A nanobody against an Alistipes acetyltransferase

Our starting design is a 115-residue nanobody, set against a GNAT-family acetyltransferase from Alistipes.

Target: MVRQEALPAAEIYVIRDSGNGFAAFAGIGADRLEMLFVAPSARGKGLGRELVEHVAVHCGVRRVDVNEQNAQAAGFYARMGFRIVSRDALDPSGRPYPILHLER

Starting nanobody: QVQLQESGGGLVQAGGSLRLSCAASGSLSGLRVDTWYRQAPGKQREWVATMITDVGASYASSVEGRFTLSRDNAKNTVYLQMNSLKPEDTAVYYCNLWQGSVSYWGQGTQVTVSS

This is the structural model for those sequences.
Amino acid sequence: MVRQEALPAAEIYVIRDSGNGFAAFAGIGADRLEMLFVAPSARGKGLGRELVEHVAVHCGVRRVDVNEQNAQAAGFYARMGFRIVSRDALDPSGRPYPILHLER
Amino acid sequence: QVQLQESGGGLVQAGGSLRLSCAASGSLSGLRVDTWYRQAPGKQREWVATMITDVGASYASSVEGRFTLSRDNAKNTVYLQMNSLKPEDTAVYYCNLWQGSVSYWGQGTQVTVSS
Repeated sequence: MVRQEALPAAEIYVIRDSGNGFAAFAGIGADRLEMLFVAPSARGKGLGRELVEHVAVHCGVRRVDVNEQNAQAAGFYARMGFRIVSRDALDPSGRPYPILHLER
Repeated sequence: QVQLQESGGGLVQAGGSLRLSCAASGSLSGLRVDTWYRQAPGKQREWVATMITDVGASYASSVEGRFTLSRDNAKNTVYLQMNSLKPEDTAVYYCNLWQGSVSYWGQGTQVTVSS
């Protein structure tokens, strides 16, 4: 179950573990998913899918950027309905790590 | 523009302790996510721990109970306290900071644990 934690800004959505930590989180900005993390011990339980669906439905998130070299993440977003709409050869810092711009 | 500088690595005997620091320079404010990774020679980079502003911290199972994240906001520095070190903890440790939709990386600090 995805829960929005009581954060200073509504930019982070968190799935807590049974202790004092977290199993997964999503960081958003405007309509873009900025970061998605699932702890290795929590992988394979659908938490990433749950977070992405939550923010897409409740926060209007429809865009995500992924490093082209990260094929596993790109595949995940494709399965979630995101499609490539453009590509930059350089990352935002100007380094030669191509970025795929995805939209749903 | 944020720059990260790791420090505190070194050689230590098994069972010992080290405290790694990740000092951030530049303008920082608000929500941030601080992460440590490590990479041993010939192995894939491994997630160690992450701390989210006002949420808490999570740790890899291999270090839980032995490693603790903390932050000193006045010094703009994140610490990884590493206790009960094992030879398996030998690696280059990298800090990562996510803030303002941007991710920053440090250069790495070597930790070597002798048996």

Numbering is sequential along each chain, not by an antibody scheme. All structures and binding effects here are computed by a model, not measured.

The nanobody sits on a largely hydrophobic face of strands and loops. Its CDR2 residues T50, I52 and S58 gather around target F22, while V55 reaches target L7, V14 and R16. Framework W47 covers target F37, A39 and P40. CDR1 meets target E11, I12 and F25, and CDR3 extends to target E34 and M35. This design is our first running best.

1. We begin with L31Y/S101D. L31 in CDR1 rests on target E11 and I12, and S101 in CDR3 lies against target E34. The variant ranks worse, and the model cannot place it reliably. An aspartate beside E34 may be repelled, though the bulkier tyrosine could also matter.

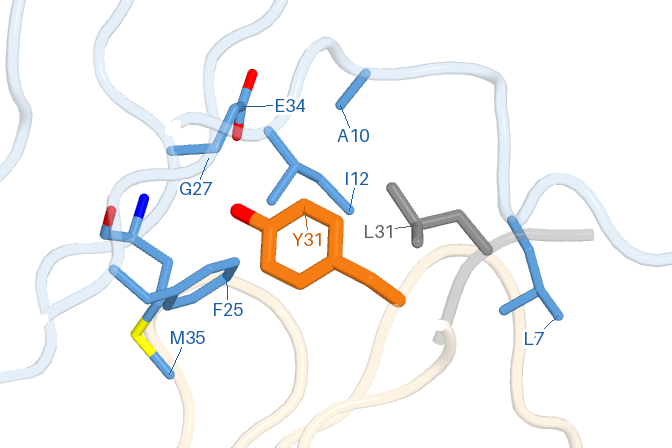
L31Y near target I12, F25 and M35, with the old side chain gray, the new one orange and target residues blue. Here and below, any dashes link polar atoms that lie close in one sampled model; the text follows the consensus of the predictions, so the two can differ.

2. Next comes D54M/V55L, in CDR2. D54 grazes target L7 and P8; V55 contacts target L7 and V14 and makes a backbone hydrogen bond to R16. This is a poorer predicted binder, with an uncertain pose. Leucine keeps the hydrophobic character, so shape may be the issue, unless methionine is responsible.

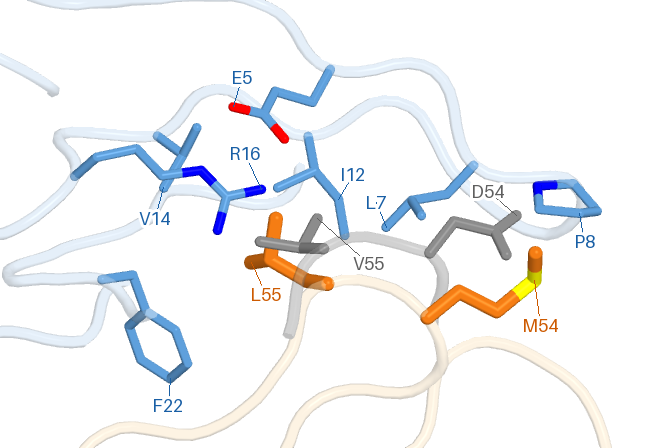
D54M/V55L beside target L7, P8, V14 and R16.

3. I52T/V55W alters that same valine along with I52, which lies on target F22 and F25. It ranks worse, with no dependable placement. Threonine offers the aromatic rings less hydrocarbon, and tryptophan may not fit where valine does.

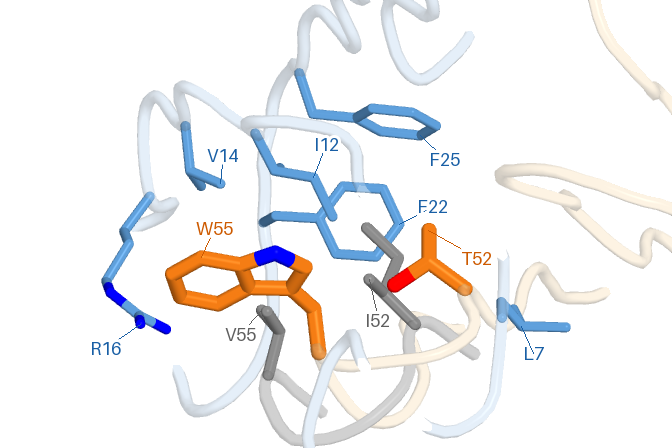
I52T/V55W with target V14, F22 and F25.

4. Now take T50N/D54V/A57G/S58N. T50 and S58 both touch target F22, and S58 hydrogen-bonds to its backbone. D54 skims target L7 and P8, and A57 the target's N20–F22 loop. The result is a poorer predicted binder whose position is unclear. The asparagines may disturb the fit around F22.

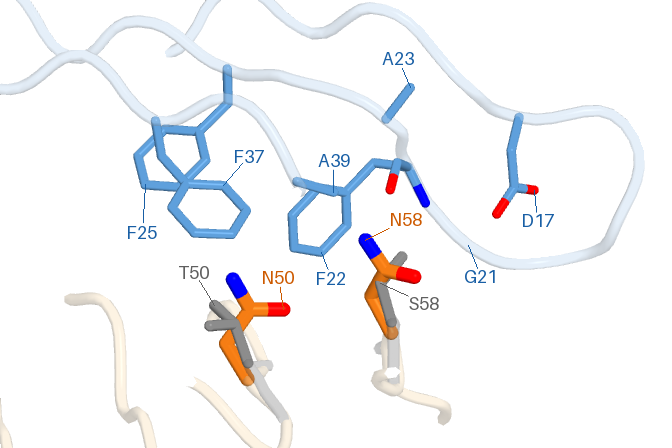
T50N and S58N around target F22 and F37, overlaid on the earlier pose.

5. D54G/A57T/S58D/S101R changes the lightly engaged D54 and A57, the S58 bond to target F22, and the S101 contact with target E34. The variant ranks worse and has no settled pose. Arginine could in principle pair with E34, but any such benefit fails to offset the rest.

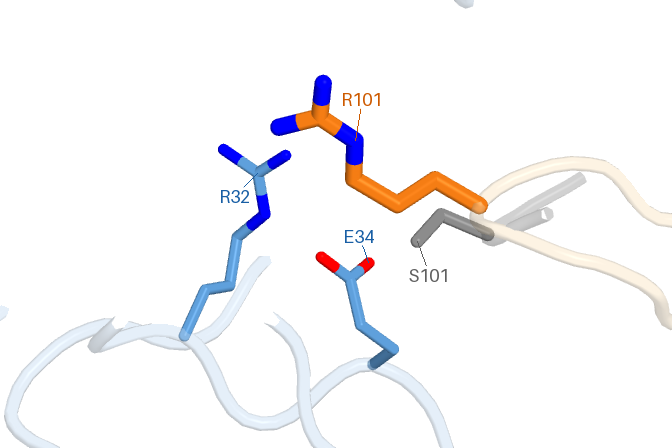
S101R near target R32 and E34, overlaid on the earlier pose.

6. With V55R/S58Y, we enlarge the two residues that hydrogen-bond to target R16 and F22. We get a poorer predicted binder, without a trustworthy complex. Crowding is plausible at either site, and arginine would also bring positive charge near R16.

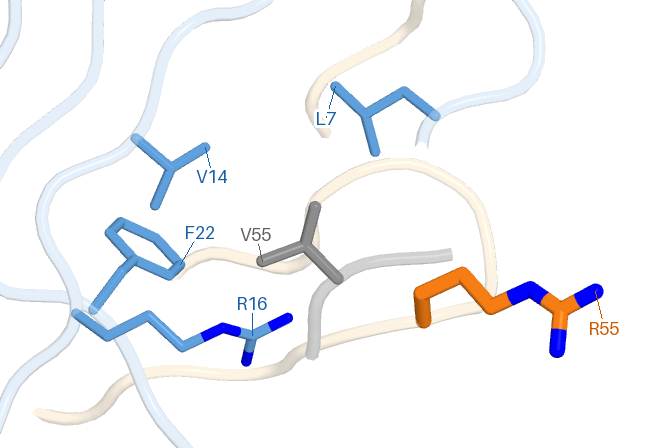
V55R beside target L7, V14 and R16, overlaid on the earlier pose.

7. In V33P/T53I/G56E/S58H, V33 of CDR1 starts on target F25 and S58 on target F22. T53 brushes target L7, and G56 brushes target N20 and F22. This one ranks worse, its placement doubtful. Adding a proline and removing a glycine both restrict the backbone, which may distort the loops.

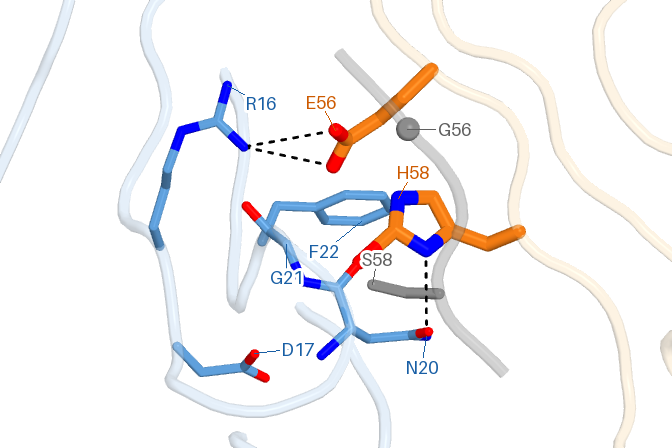
G56E and S58H by target D17, N20 and F22.

8. D54I/S101N replaces the aspartate at the edge of target L7 and P8 and the serine against target E34. The pair makes a poorer predicted binder. No reliable pose emerges, and the old contacts do not explain why.

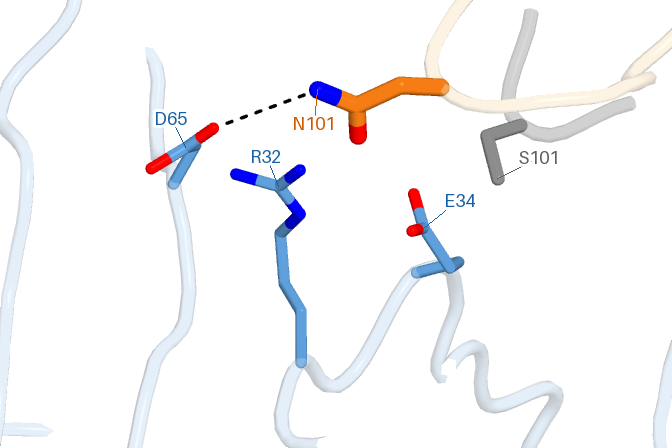
S101N near target R32, E34 and D65.

9. Consider A57L/S101A. A57 just reaches target N20, G21 and F22, while S101 meets target E34. Here the variant ranks worse, and its docking is uncertain. Leucine may be too large so near the F22 loop, although alanine's share is unknown.

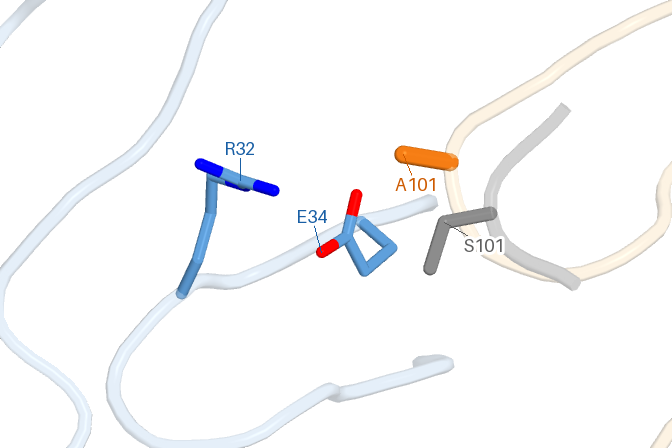
S101A near target R32 and E34, overlaid on the earlier pose.

10. D54Y/V55I/S58G/W98S combines changes at the CDR2 contacts with target L7, V14 and F22 with one in CDR3, where W98 spans target I12, G27, E34 and M35. It is a poorer predicted binder, lacking a clear pose. Disruption of CDR2, loss of the tryptophan's surface, or both could account for that.

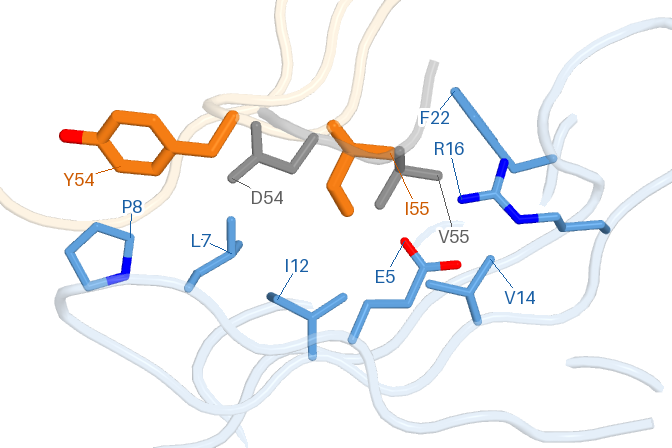
D54Y and V55I beside target L7, P8 and V14.

11. We turn to T53V/G100I. T53 only brushes target L7, and G100 in CDR3 has no lasting contact. The variant ranks better and becomes the running best. I100 now rests on target A10, while V53 makes no consistent contact. Binder L31 leaves target I12, V55 leaves target L7, and S101 hydrogen-bonds to target E34 in place of its packing contact. The added hydrophobic contact may help, but valine could also act through loop shape.

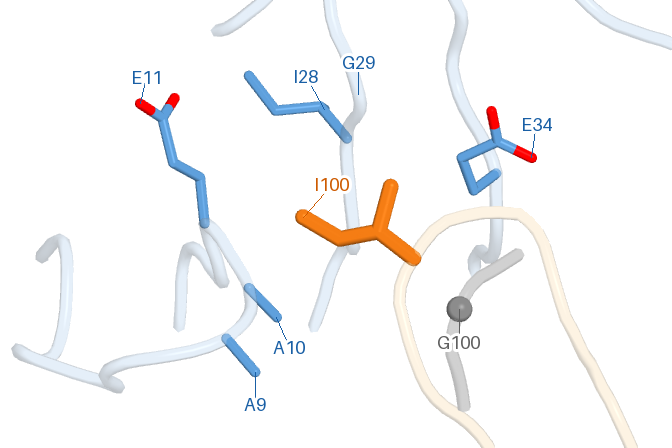
G100I near target A10, E11 and E34.

12. On this new background comes T50N/I52P. T50 touches target F22, and I52 now lies among target I12, F22 and F25. The variant ranks far worse and cannot be placed with any assurance. A polar amide and a rigid proline probably suit this hydrophobic patch badly.

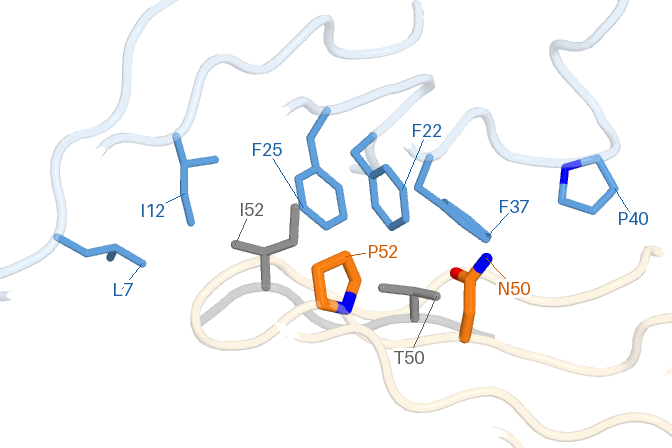
T50N/I52P among target I12, F22, F25 and F37.

13. G30L/I52R/V55A/I100R alters G30, which has no regular target partner, and I52 on the same patch. It also changes V55, now against target E5 and V14 and bonded to R16, and I100 on target A10. This is a far poorer predicted binder, with an unresolved pose. Charge at hydrophobic contacts is a likely cost, as is trimming the valine.

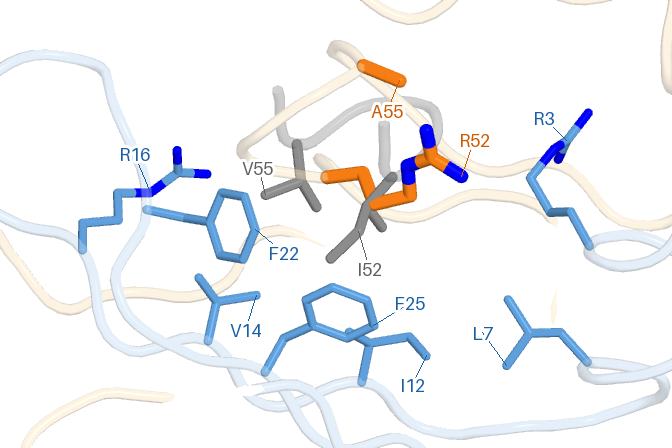
I52R and V55A with target I12, V14, F22 and F25.

14. Now R32G/V33W/W98Q/S101L. In the binder, R32 touches target P8 and V33 touches target F25. W98 covers target I12, G27, E34 and M35, and S101 hydrogen-bonds to E34. The variant ranks far better, and we carry all four substitutions forward.

The pose shifts. W33 spreads over target F25, M35 and F37, and L101 settles against target D65, V66, P92 and I99. G32 only grazes target M35, and Q98 has no persistent contact. Binder L31 and I52 gain target M35, T50 takes over target F37 from W47, and I52 leaves target F22. The larger hydrophobic side chains at 33 and 101 plausibly drive the gain, though neither is tested alone. Evidently W98 is dispensable in this arrangement.

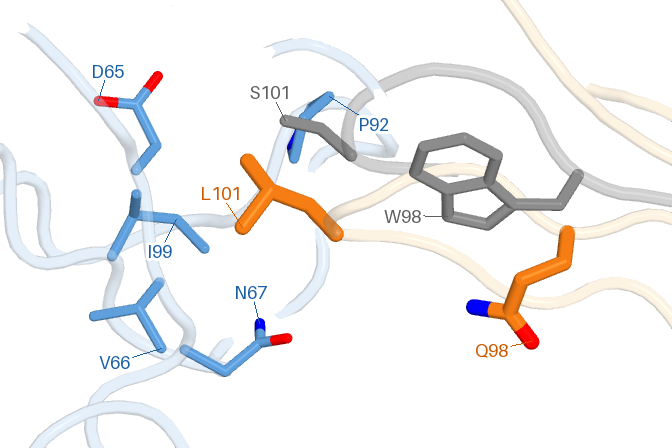
W98Q and S101L with target D65, V66, P92 and I99, the old binder overlaid on the new pose.

15. L31K/D54S follows. L31 now lies on target M35, and D54 skims target L7. We obtain a better predicted binder, which takes over as the running best. K31 forms a salt bridge with target E34, and S54 sits against target L7, while I100 loses a contact with target L33. Charge pairing is a likely contributor, and a small neutral serine may suit L7 better than aspartate.

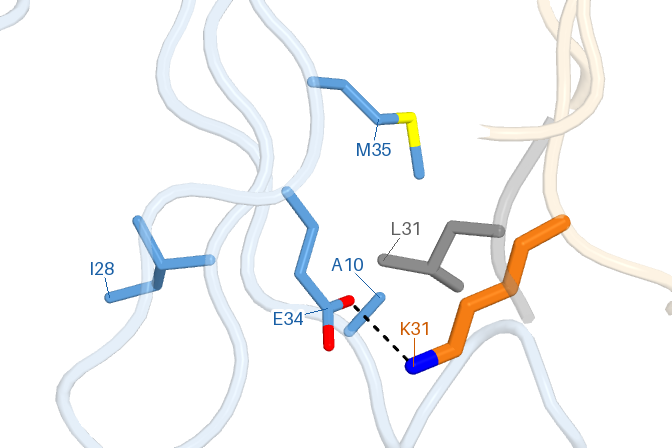
L31K near target E34 and M35.

16. V55T/S58V/V102S/Y104R spans CDR2 and CDR3. V55 contacts target I12, V14 and F22 and bonds to R16, while S58 still bonds to target F22. V102 rests on target P92 and S93, and Y104 grazes target S93 and R95. The variant ranks far worse, with no credible placement. Valine cannot supply serine's side-chain hydrogen bond, and hydroxyls at 55 and 102 may weaken nonpolar contacts.

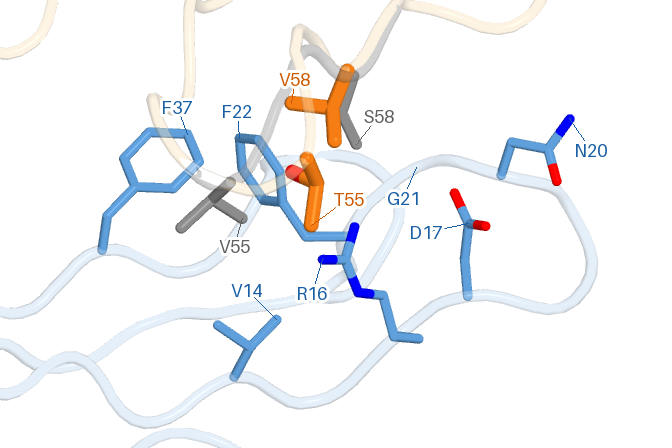
V55T and S58V by target V14, R16 and F22, overlaid on the earlier pose.

The overall best is variant 15, carrying L31K/R32G/V33W/T53V/D54S/W98Q/G100I/S101L. It ranks far better than the start, and the model is confident of its interface.

Final nanobody: QVQLQESGGGLVQAGGSLRLSCAASGSLSGKGWDTWYRQAPGKQREWVATMIVSVGASYASSVEGRFTLSRDNAKNTVYLQMNSLKPEDTAVYYCNLQQILVSYWGQGTQVTVSS

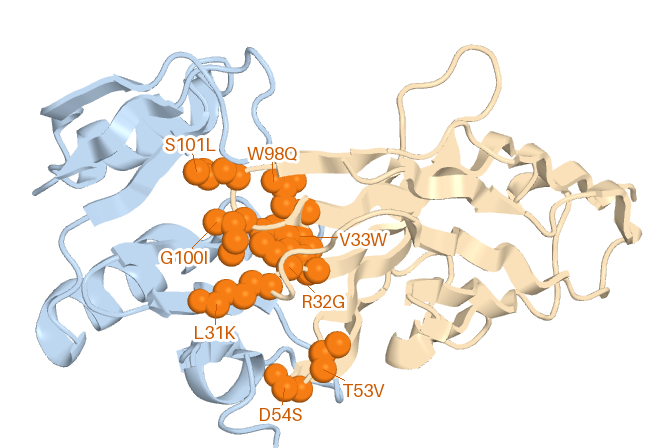
The final complex, with the target pale blue, the binder pale orange and side chains that differ from the start as orange spheres.

So what does this target want? The predictions favor hydrophobic cover for its strands: a large aromatic at binder position 33 over target F25, M35 and F37, with I52 and V55 against target I12, F25 and V14. They favor compact T50 and S58 around target F22, preserving the hydrogen bond to its backbone and that from V55 to target R16. Framework W47 stays on target A39 and P40.

In CDR3, they favor aliphatic side chains: I100 against target E34, L101 by target V66, P92 and I99, and V102 on target P92 and S93. In this pose, a positive residue at 31 complements target E34, and a small neutral one at 54 fits beside target L7.

The changes to avoid are polar, charged or proline replacements at 52, asparagine at 50, and departures from V55 or S58. Every variant with one of these is a poorer predicted binder, though each also carries other substitutions, so these are patterns and not isolated effects.